Reading a nanobody interface on methylmalonyl-CoA mutase

The surface this nanobody covers on methylmalonyl-CoA mutase is made of helices, strands and connecting loops, where acidic side chains lie among nonpolar ones.

Target sequence: MSEDSTRNVRCLVAKVGLDGHDRGAHVITRAFRDAGFEVIYSGLHKAPDEIVQAAVQEDVDVLGISILSGAHNTLVPKIIEGLAEYDAAEDTLVIVGGIIPDEDRADLEAAGVDAIFGPGTPMADTISFIESNAPHRD

Starting nanobody: QVQLVESGGGLVQPGGSLRLSCAASGFTDSIIRMNWYRQVPGQGLEWVTSISNNGLADYADSVKGRFTVSRDNPKSTVSLQMNSLKPEDTGVYYCMAKARRLRSKVHWGQGTQVTVSS

Predicted structure:
Amino acid sequence: MSEDSTRNVRCLVAKVGLDGHDRGAHVITRAFRDAGFEVIYSGLHKAPDEIVQAAVQEDVDVLGISILSGAHNTLVPKIIEGLAEYDAAEDTLVIVGGIIPDEDRADLEAAGVDAIFGPGTPMADTISFIESNAPHRD
Amino acid sequence: QVQLVESGGGLVQPGGSLRLSCAASGFTDSIIRMNWYRQVPGQGLEWVTSISNNGLADYADSVKGRFTVSRDNPKSTVSLQMNSLKPEDTGVYYCMAKARRLRSKVHWGQGTQVTVSS
């Protein structure tokens, strides 16, 4: 019998910038937990370096960034650069959710975002993407 | 090393259809997303569609219901079926792939021209 090498995916759900609305983040957190993921929620109004420290300290497999403020072109690259400073960027699946203008998608993917999901993406599809792509390292 | 080669472009009348293909080679890591972008004359690069390695697809509003992206992971190919083409769909269509390990680099194809004109 294989040993218990399969572990729960650990996700950090982050609200970045001045966005004061966290109801959607709690819905996402609940859905991810129901799917079997271990979920940490960052809370509101976190700066990029606070998000990076939480992701590194918790050794997360997935960072889900929720952006409703429109500051994605600045804040998301800062977070990814911060992950790289701790050698965590290649071991962390980075997902951005929210309304991202079509013209900004290529730059975000080049900066290191692994997927961008709009507000109409069913939660089950986001969960399936994580199950397929989250790192499975011991 | 990683190469993306687009094909299937051409001249088509409004209301017509084309099927684009993108063949990927040279991977040392899994491709997590494959994308179609287009360069419309006089405009910047415009995202058209993405498809993830689990088959999940997303579309720009301007092409929803008309374009369908599909992916064959064993063959490392992505296809774009374009129906009900309009003159504003004219442009150079590029395939772009993002592999997991090269987070700061994306790979672009050379592009294939689509011209929708009566």

Residues are numbered sequentially along each chain, not by an antibody scheme. Each variant is compared with the parent, the best design so far, and every replacement is in the nanobody. All structures and binding effects here come from computation, with no measurement behind them.

1. With S50D + S52G + V106T, predicted affinity falls. In the parent, CDR2's S50 grazes target E109 and S52 rests on target F129, while V106 in CDR3 meets target A110. An aspartate near E109 might be repelled, but the variant has no reliable pose to check this against.

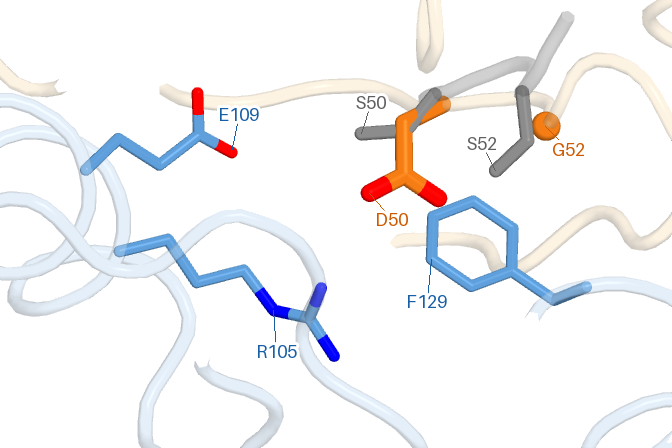
S50D and S52G near target R105, E109 and F129, with old side chains gray, new ones orange and target residues blue. In every panel, a dashed line is a polar contact in that particular model; the text follows the consensus of the predictions, so the two can differ.

2. D58G + R101K lowers predicted affinity. Glycine cannot keep the salt bridge from CDR2's D58 to target R105, whereas R101 in CDR3 only brushes target E90. The variant's placement is uncertain, and neither replacement can be singled out.

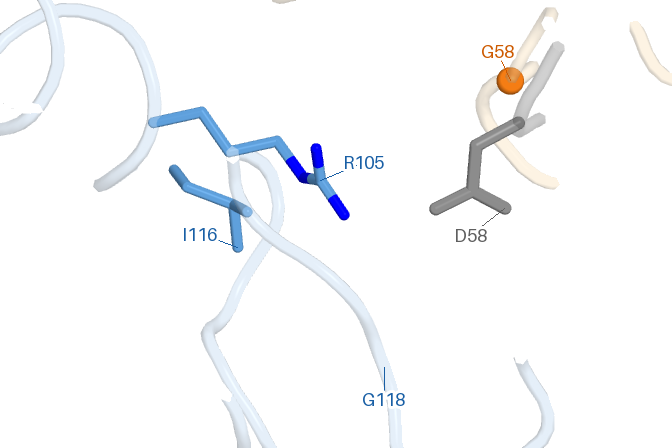
D58G with target R105, I116 and G118.

3. Predicted affinity falls for R33W + N54D. R33 in CDR1 pairs with target E109 and touches A115, though it also sits near the target's like-charged R105. N54 in CDR2 hydrogen-bonds to target S128. Both replacements make an already acidic interface more negative, but no dependable pose shows whether that matters.

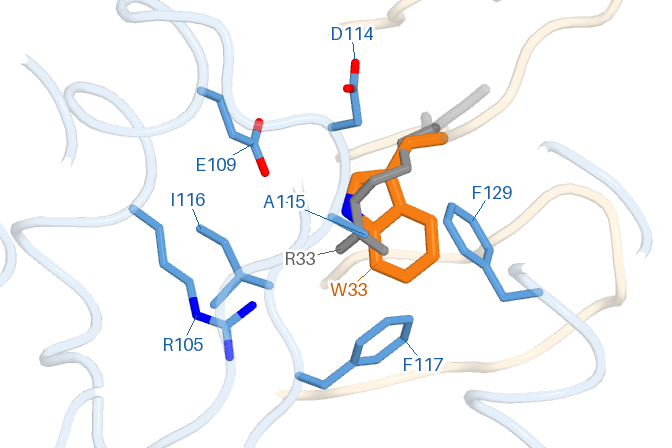
R33W among target R105, E109, A115, F117 and F129.

4. N53W alone brings a fall in predicted affinity. The parent's N53, in CDR2, hydrogen-bonds to target N133. The variant has no clear docking position; a bulky indole may be unable to stand in for the small amide.

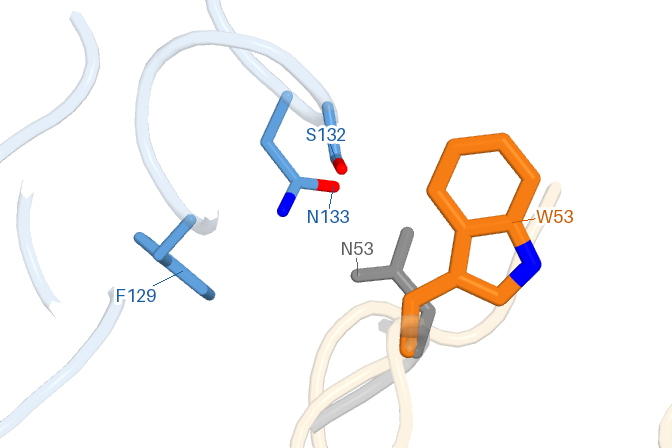
N53W, laid onto the parent's pose, beside target F129, S132 and N133.

5. For R33L + S104R, predicted affinity drops. Leucine offers target E109 neither a charge nor a hydrogen-bond donor, and arginine adds bulk where CDR3's S104 just reaches target A110. Either could contribute, as the modelled complex is unresolved.

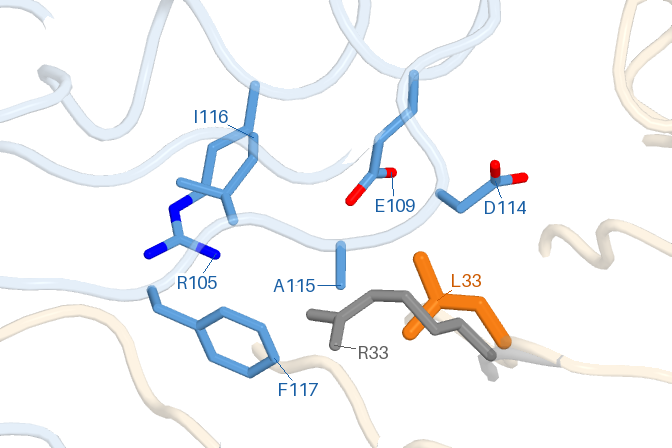
R33L with target R105, E109, D114 and A115.

6. I32N + L56R + R100N also lowers predicted affinity. In the parent, I32 of CDR1 lies against target D114 and N133, L56 of CDR2 against target D125, and R100 of CDR3 hydrogen-bonds to the target's N133 backbone. All these sites change together, and no trustworthy pose remains.

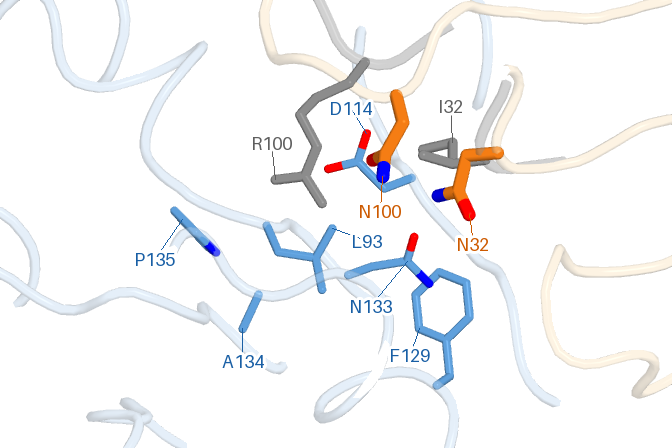
R100N and I32N, laid onto the parent's pose, near target D114 and N133.

7. Predicted affinity falls with R100G. Removing the side chain that lies along target N133 leaves the nanobody without a settled placement. This single replacement suggests that the arginine matters, although glycine may also loosen CDR3.

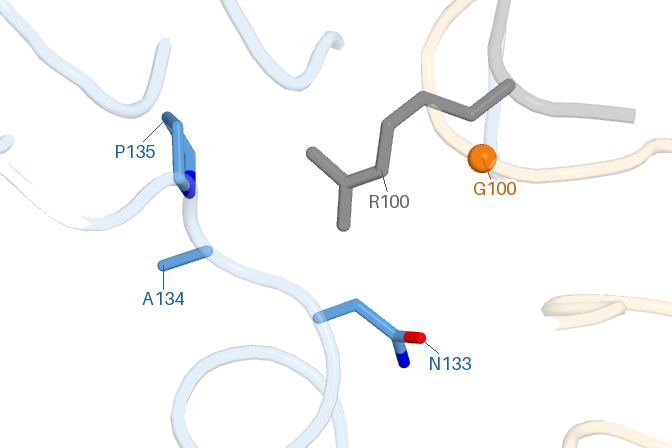
R100G beside target N133, A134 and P135.

8. S104W makes predicted affinity fall. The serine has almost no contact with target A110 to lose, so the old contacts do not explain the result. Crowding is possible, but the new pose is too uncertain to tell.

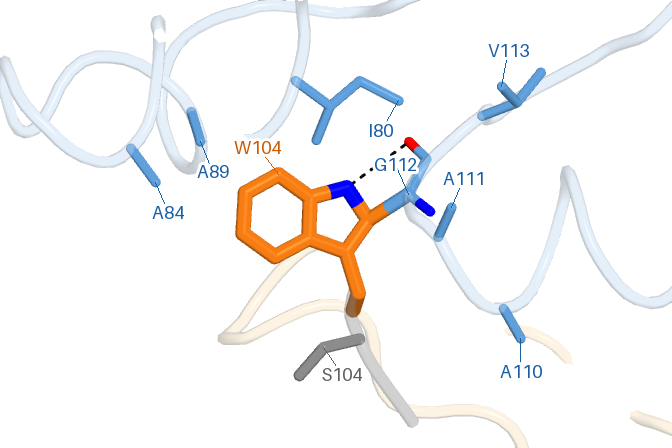
S104W near target A84, A89 and A110.

9. Under N35K + R100F, predicted affinity declines. N35 in CDR1 hydrogen-bonds to target E109, and a lysine could in principle pair with that acid. Phenylalanine, however, lacks the hydrogen-bonding groups of R100. No credible pose separates the effects.

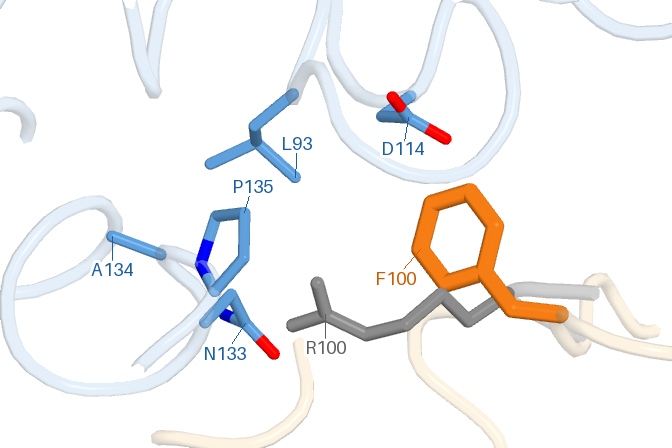
R100F, laid onto the parent's pose, with target D114, N133 and P135.

10. S50R + N54W + K98Y gives a fall in predicted affinity. Large side chains replace S50 near target E109 and N54 at target S128, and CDR3 loses the lysine lying over target E109, G112 and D114. Bulk or lost charge could be responsible, but the new contacts cannot be assigned. The starting design remains the parent.

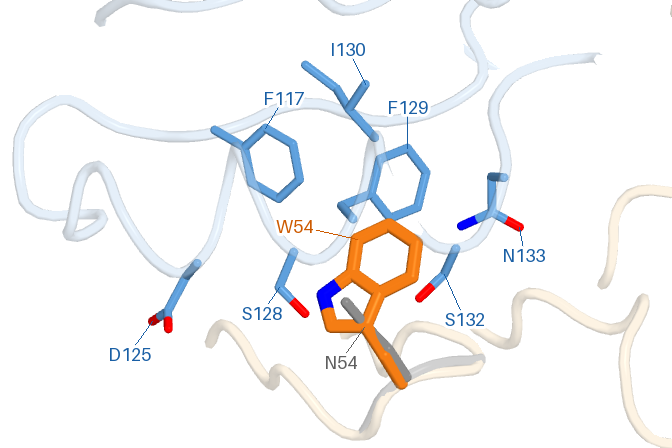
N54W, laid onto the parent's pose, near target D125, S128, F129 and S132.

11. With L56Y + R103N, predicted affinity rises sharply. Leucine meets only target D125, whereas tyrosine also covers F117 and T121 and hydrogen-bonds to the latter. Nearby, nanobody N54 settles against target S128 and F129. In CDR3, position 103 gives up contact with target A89 and merely grazes E90. The ring's wider packing is the likelier cause, though it is not isolated. This variant becomes the parent.

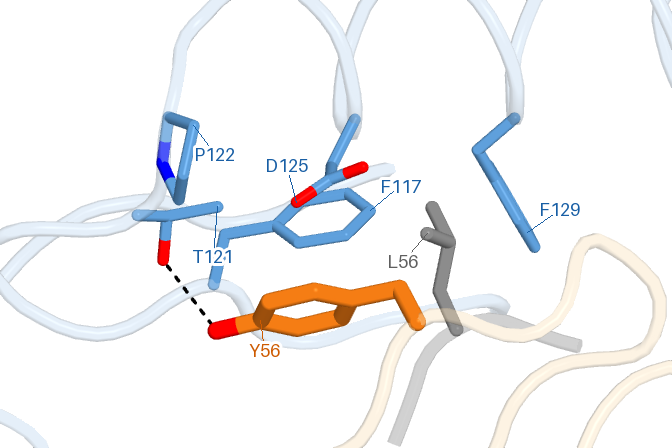
L56Y with target F117, T121, P122 and D125.

12. L102P produces a large rise in predicted affinity and is carried forward. Neither residue does much directly: leucine skims target A84 and A89, and proline skims E90. Elsewhere, framework Y37 gains contact with target R105, framework W47 forms a backbone hydrogen bond with target D102, and Y56 reaches target P122. Meanwhile, nanobody N35 loses its hydrogen bond, and D58 and K98 their salt bridges. Proline restricts the backbone, so it may act by shaping CDR3 and reseating the nanobody.

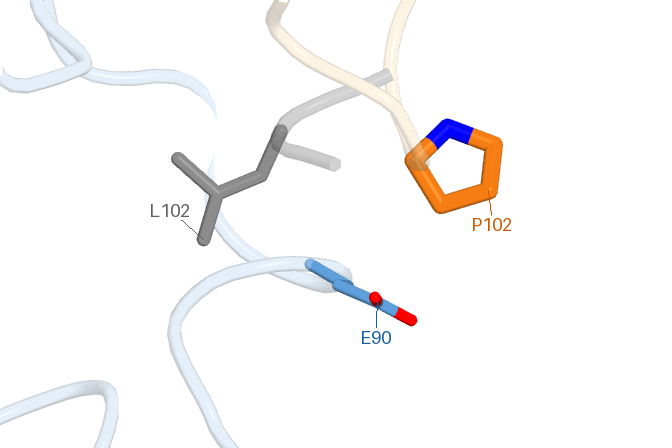
L102P near target E90, with the old nanobody laid onto the new pose.

13. Predicted affinity falls steeply with R100Y. The arginine now hydrogen-bonds to the target's S132 backbone, while tyrosine hardly reaches N133, A134 and P135. The framework contacts just gained by Y37 and W47 disappear, although the D58 salt bridge returns. Arginine's long reach and hydrogen-bond donors seem hard to substitute here.

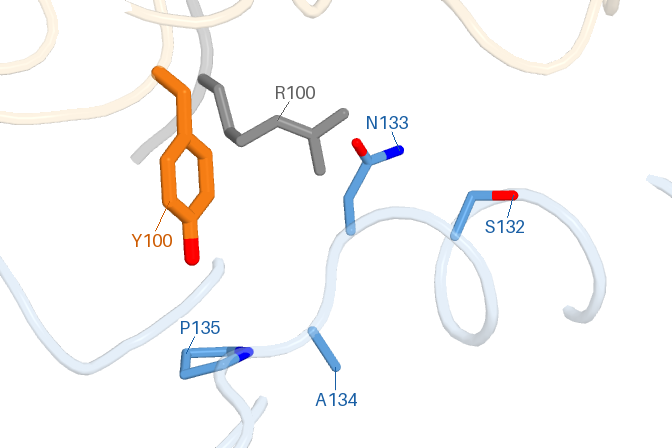
R100Y beside target S132, N133, A134 and P135.

14. Y56F + V106L leaves predicted affinity about level, and the parent stays. Phenylalanine loses the hydrogen bond to target T121 and the contact with P122, but still covers F117, T121 and D125. L106 keeps contact with target E109 and loses A110. Unless other changes compensate, the ring at position 56 matters more than its hydroxyl.

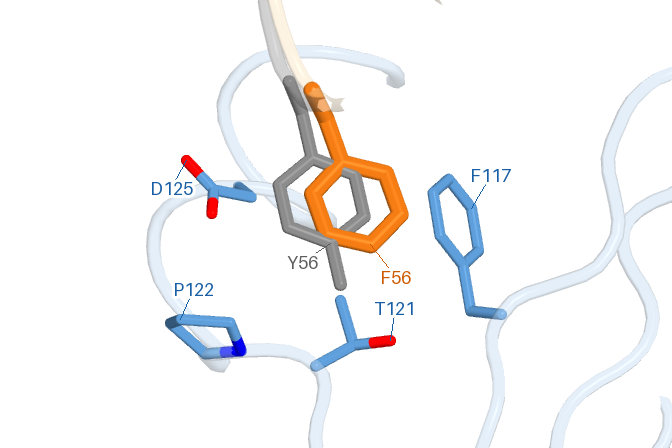
Y56F with target F117, T121, P122 and D125.

15. R33W + Y56F + D58E lowers predicted affinity. Tryptophan trades the salt bridge to target E109 for a hydrogen bond and extends its packing to I116 and F117. F56 keeps the ring contacts, and E58 reaches target R105 and the G118 backbone. Yet nanobody W47 loses its backbone bond to target D102, and nanobody R101 its bonds to target A89 and T92. Local gains may come at the cost of fit elsewhere.

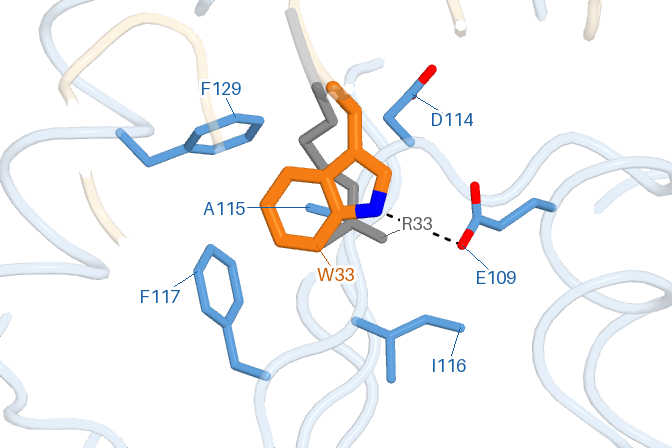
R33W with target E109, A115, I116, F117 and F129.

16. Predicted affinity rises for R33W + Y56F + K98R, which becomes the parent. W33 again hydrogen-bonds to target E109 and covers A115, I116, F117 and F129, without arginine's like-charge encounter with R105. Where K98 bonds to the target backbone at E109 and V113 and only touches D114, R98 bonds at E109 and G112 and forms a salt bridge with D114. Nanobody N35 and D58 also regain their partners. Since variant 15 shares the aromatic replacements, the difference points to R98, to keeping D58, or to both.

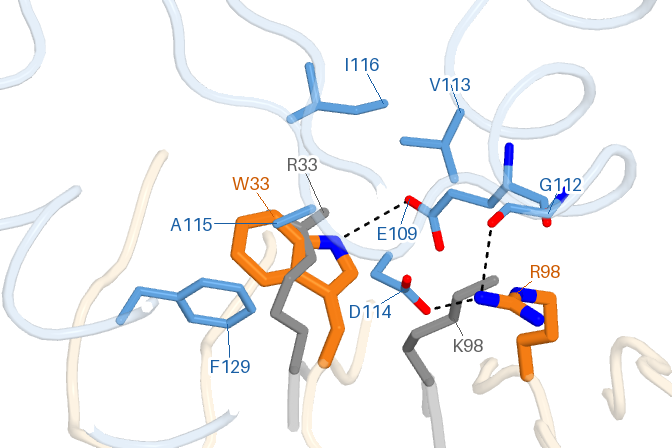
R33W and K98R with target E109, G112, D114, A115 and F129.

17. R101G makes no appreciable difference to predicted affinity and is not kept. The arginine's salt bridge to target D91 and hydrogen bond to the E90 backbone vanish, while nanobody P102 and W108 pick up contacts with target E90 and A106, respectively. The lost bonds may be worth little, or the new packing may offset them.

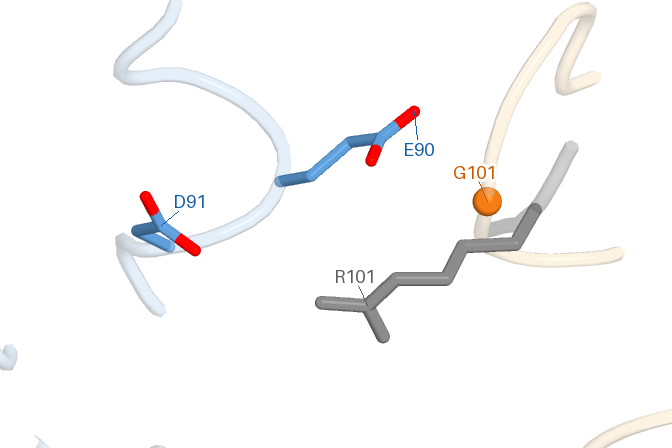
R101G near target E90 and D91.

18. With N54G, predicted affinity falls a long way. Asparagine hydrogen-bonds to target S128 and rests on S132, whereas glycine holds no lasting contact. Nanobody W33, N35 and V106 also lose contacts, suggesting that this small amide helps position the wider interface.

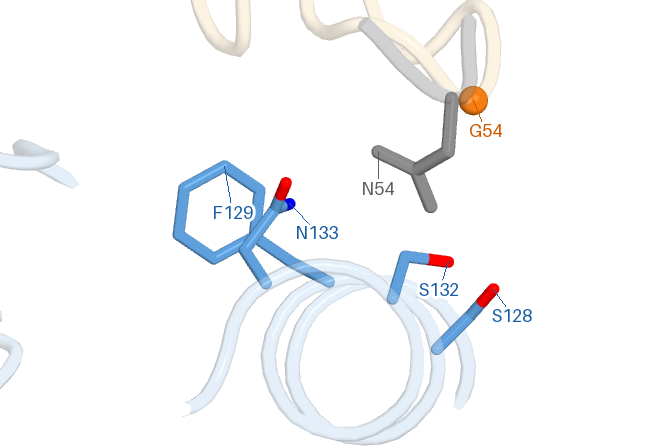
N54G beside target S128, F129, S132 and N133.

The best design is variant 16, which carries R33W + L56F + K98R + L102P + R103N relative to the start. Its modelled interface is confident and its predicted affinity far higher.

Final nanobody: QVQLVESGGGLVQPGGSLRLSCAASGFTDSIIWMNWYRQVPGQGLEWVTSISNNGFADYADSVKGRFTVSRDNPKSTVSLQMNSLKPEDTGVYYCMARARRPNSKVHWGQGTQVTVSS

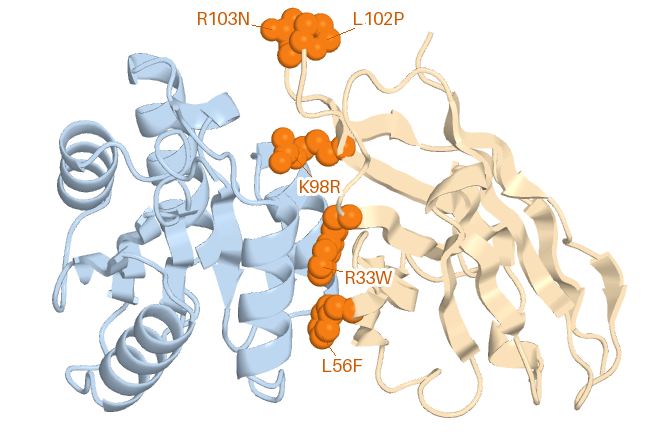
The final complex, with the target pale blue, the nanobody pale orange and side chains differing from the start as orange spheres.

The predictions favor aromatic cover for the target's nonpolar patch: tyrosine or phenylalanine at nanobody position 56 over F117 and T121, and, in the right combination, tryptophan at 33 over A115 to F117 and F129. Around it they favor matched polar groups. Nanobody N53 and N54 bond to target N133 and S128, W33 and N35 to target E109, and D58 to target R105, while R98 and R100 both pair with target D114 in the final model. Proline is preferred at nanobody position 102, probably for loop shape, whereas the arginine at 101 appears dispensable.

The changes to avoid, on these predictions, are replacing the nanobody's R100 or N54 and putting tryptophan at 53 or 104. Extra bulk and extra salt bridges appear useful only when the rest of the interface stays well seated.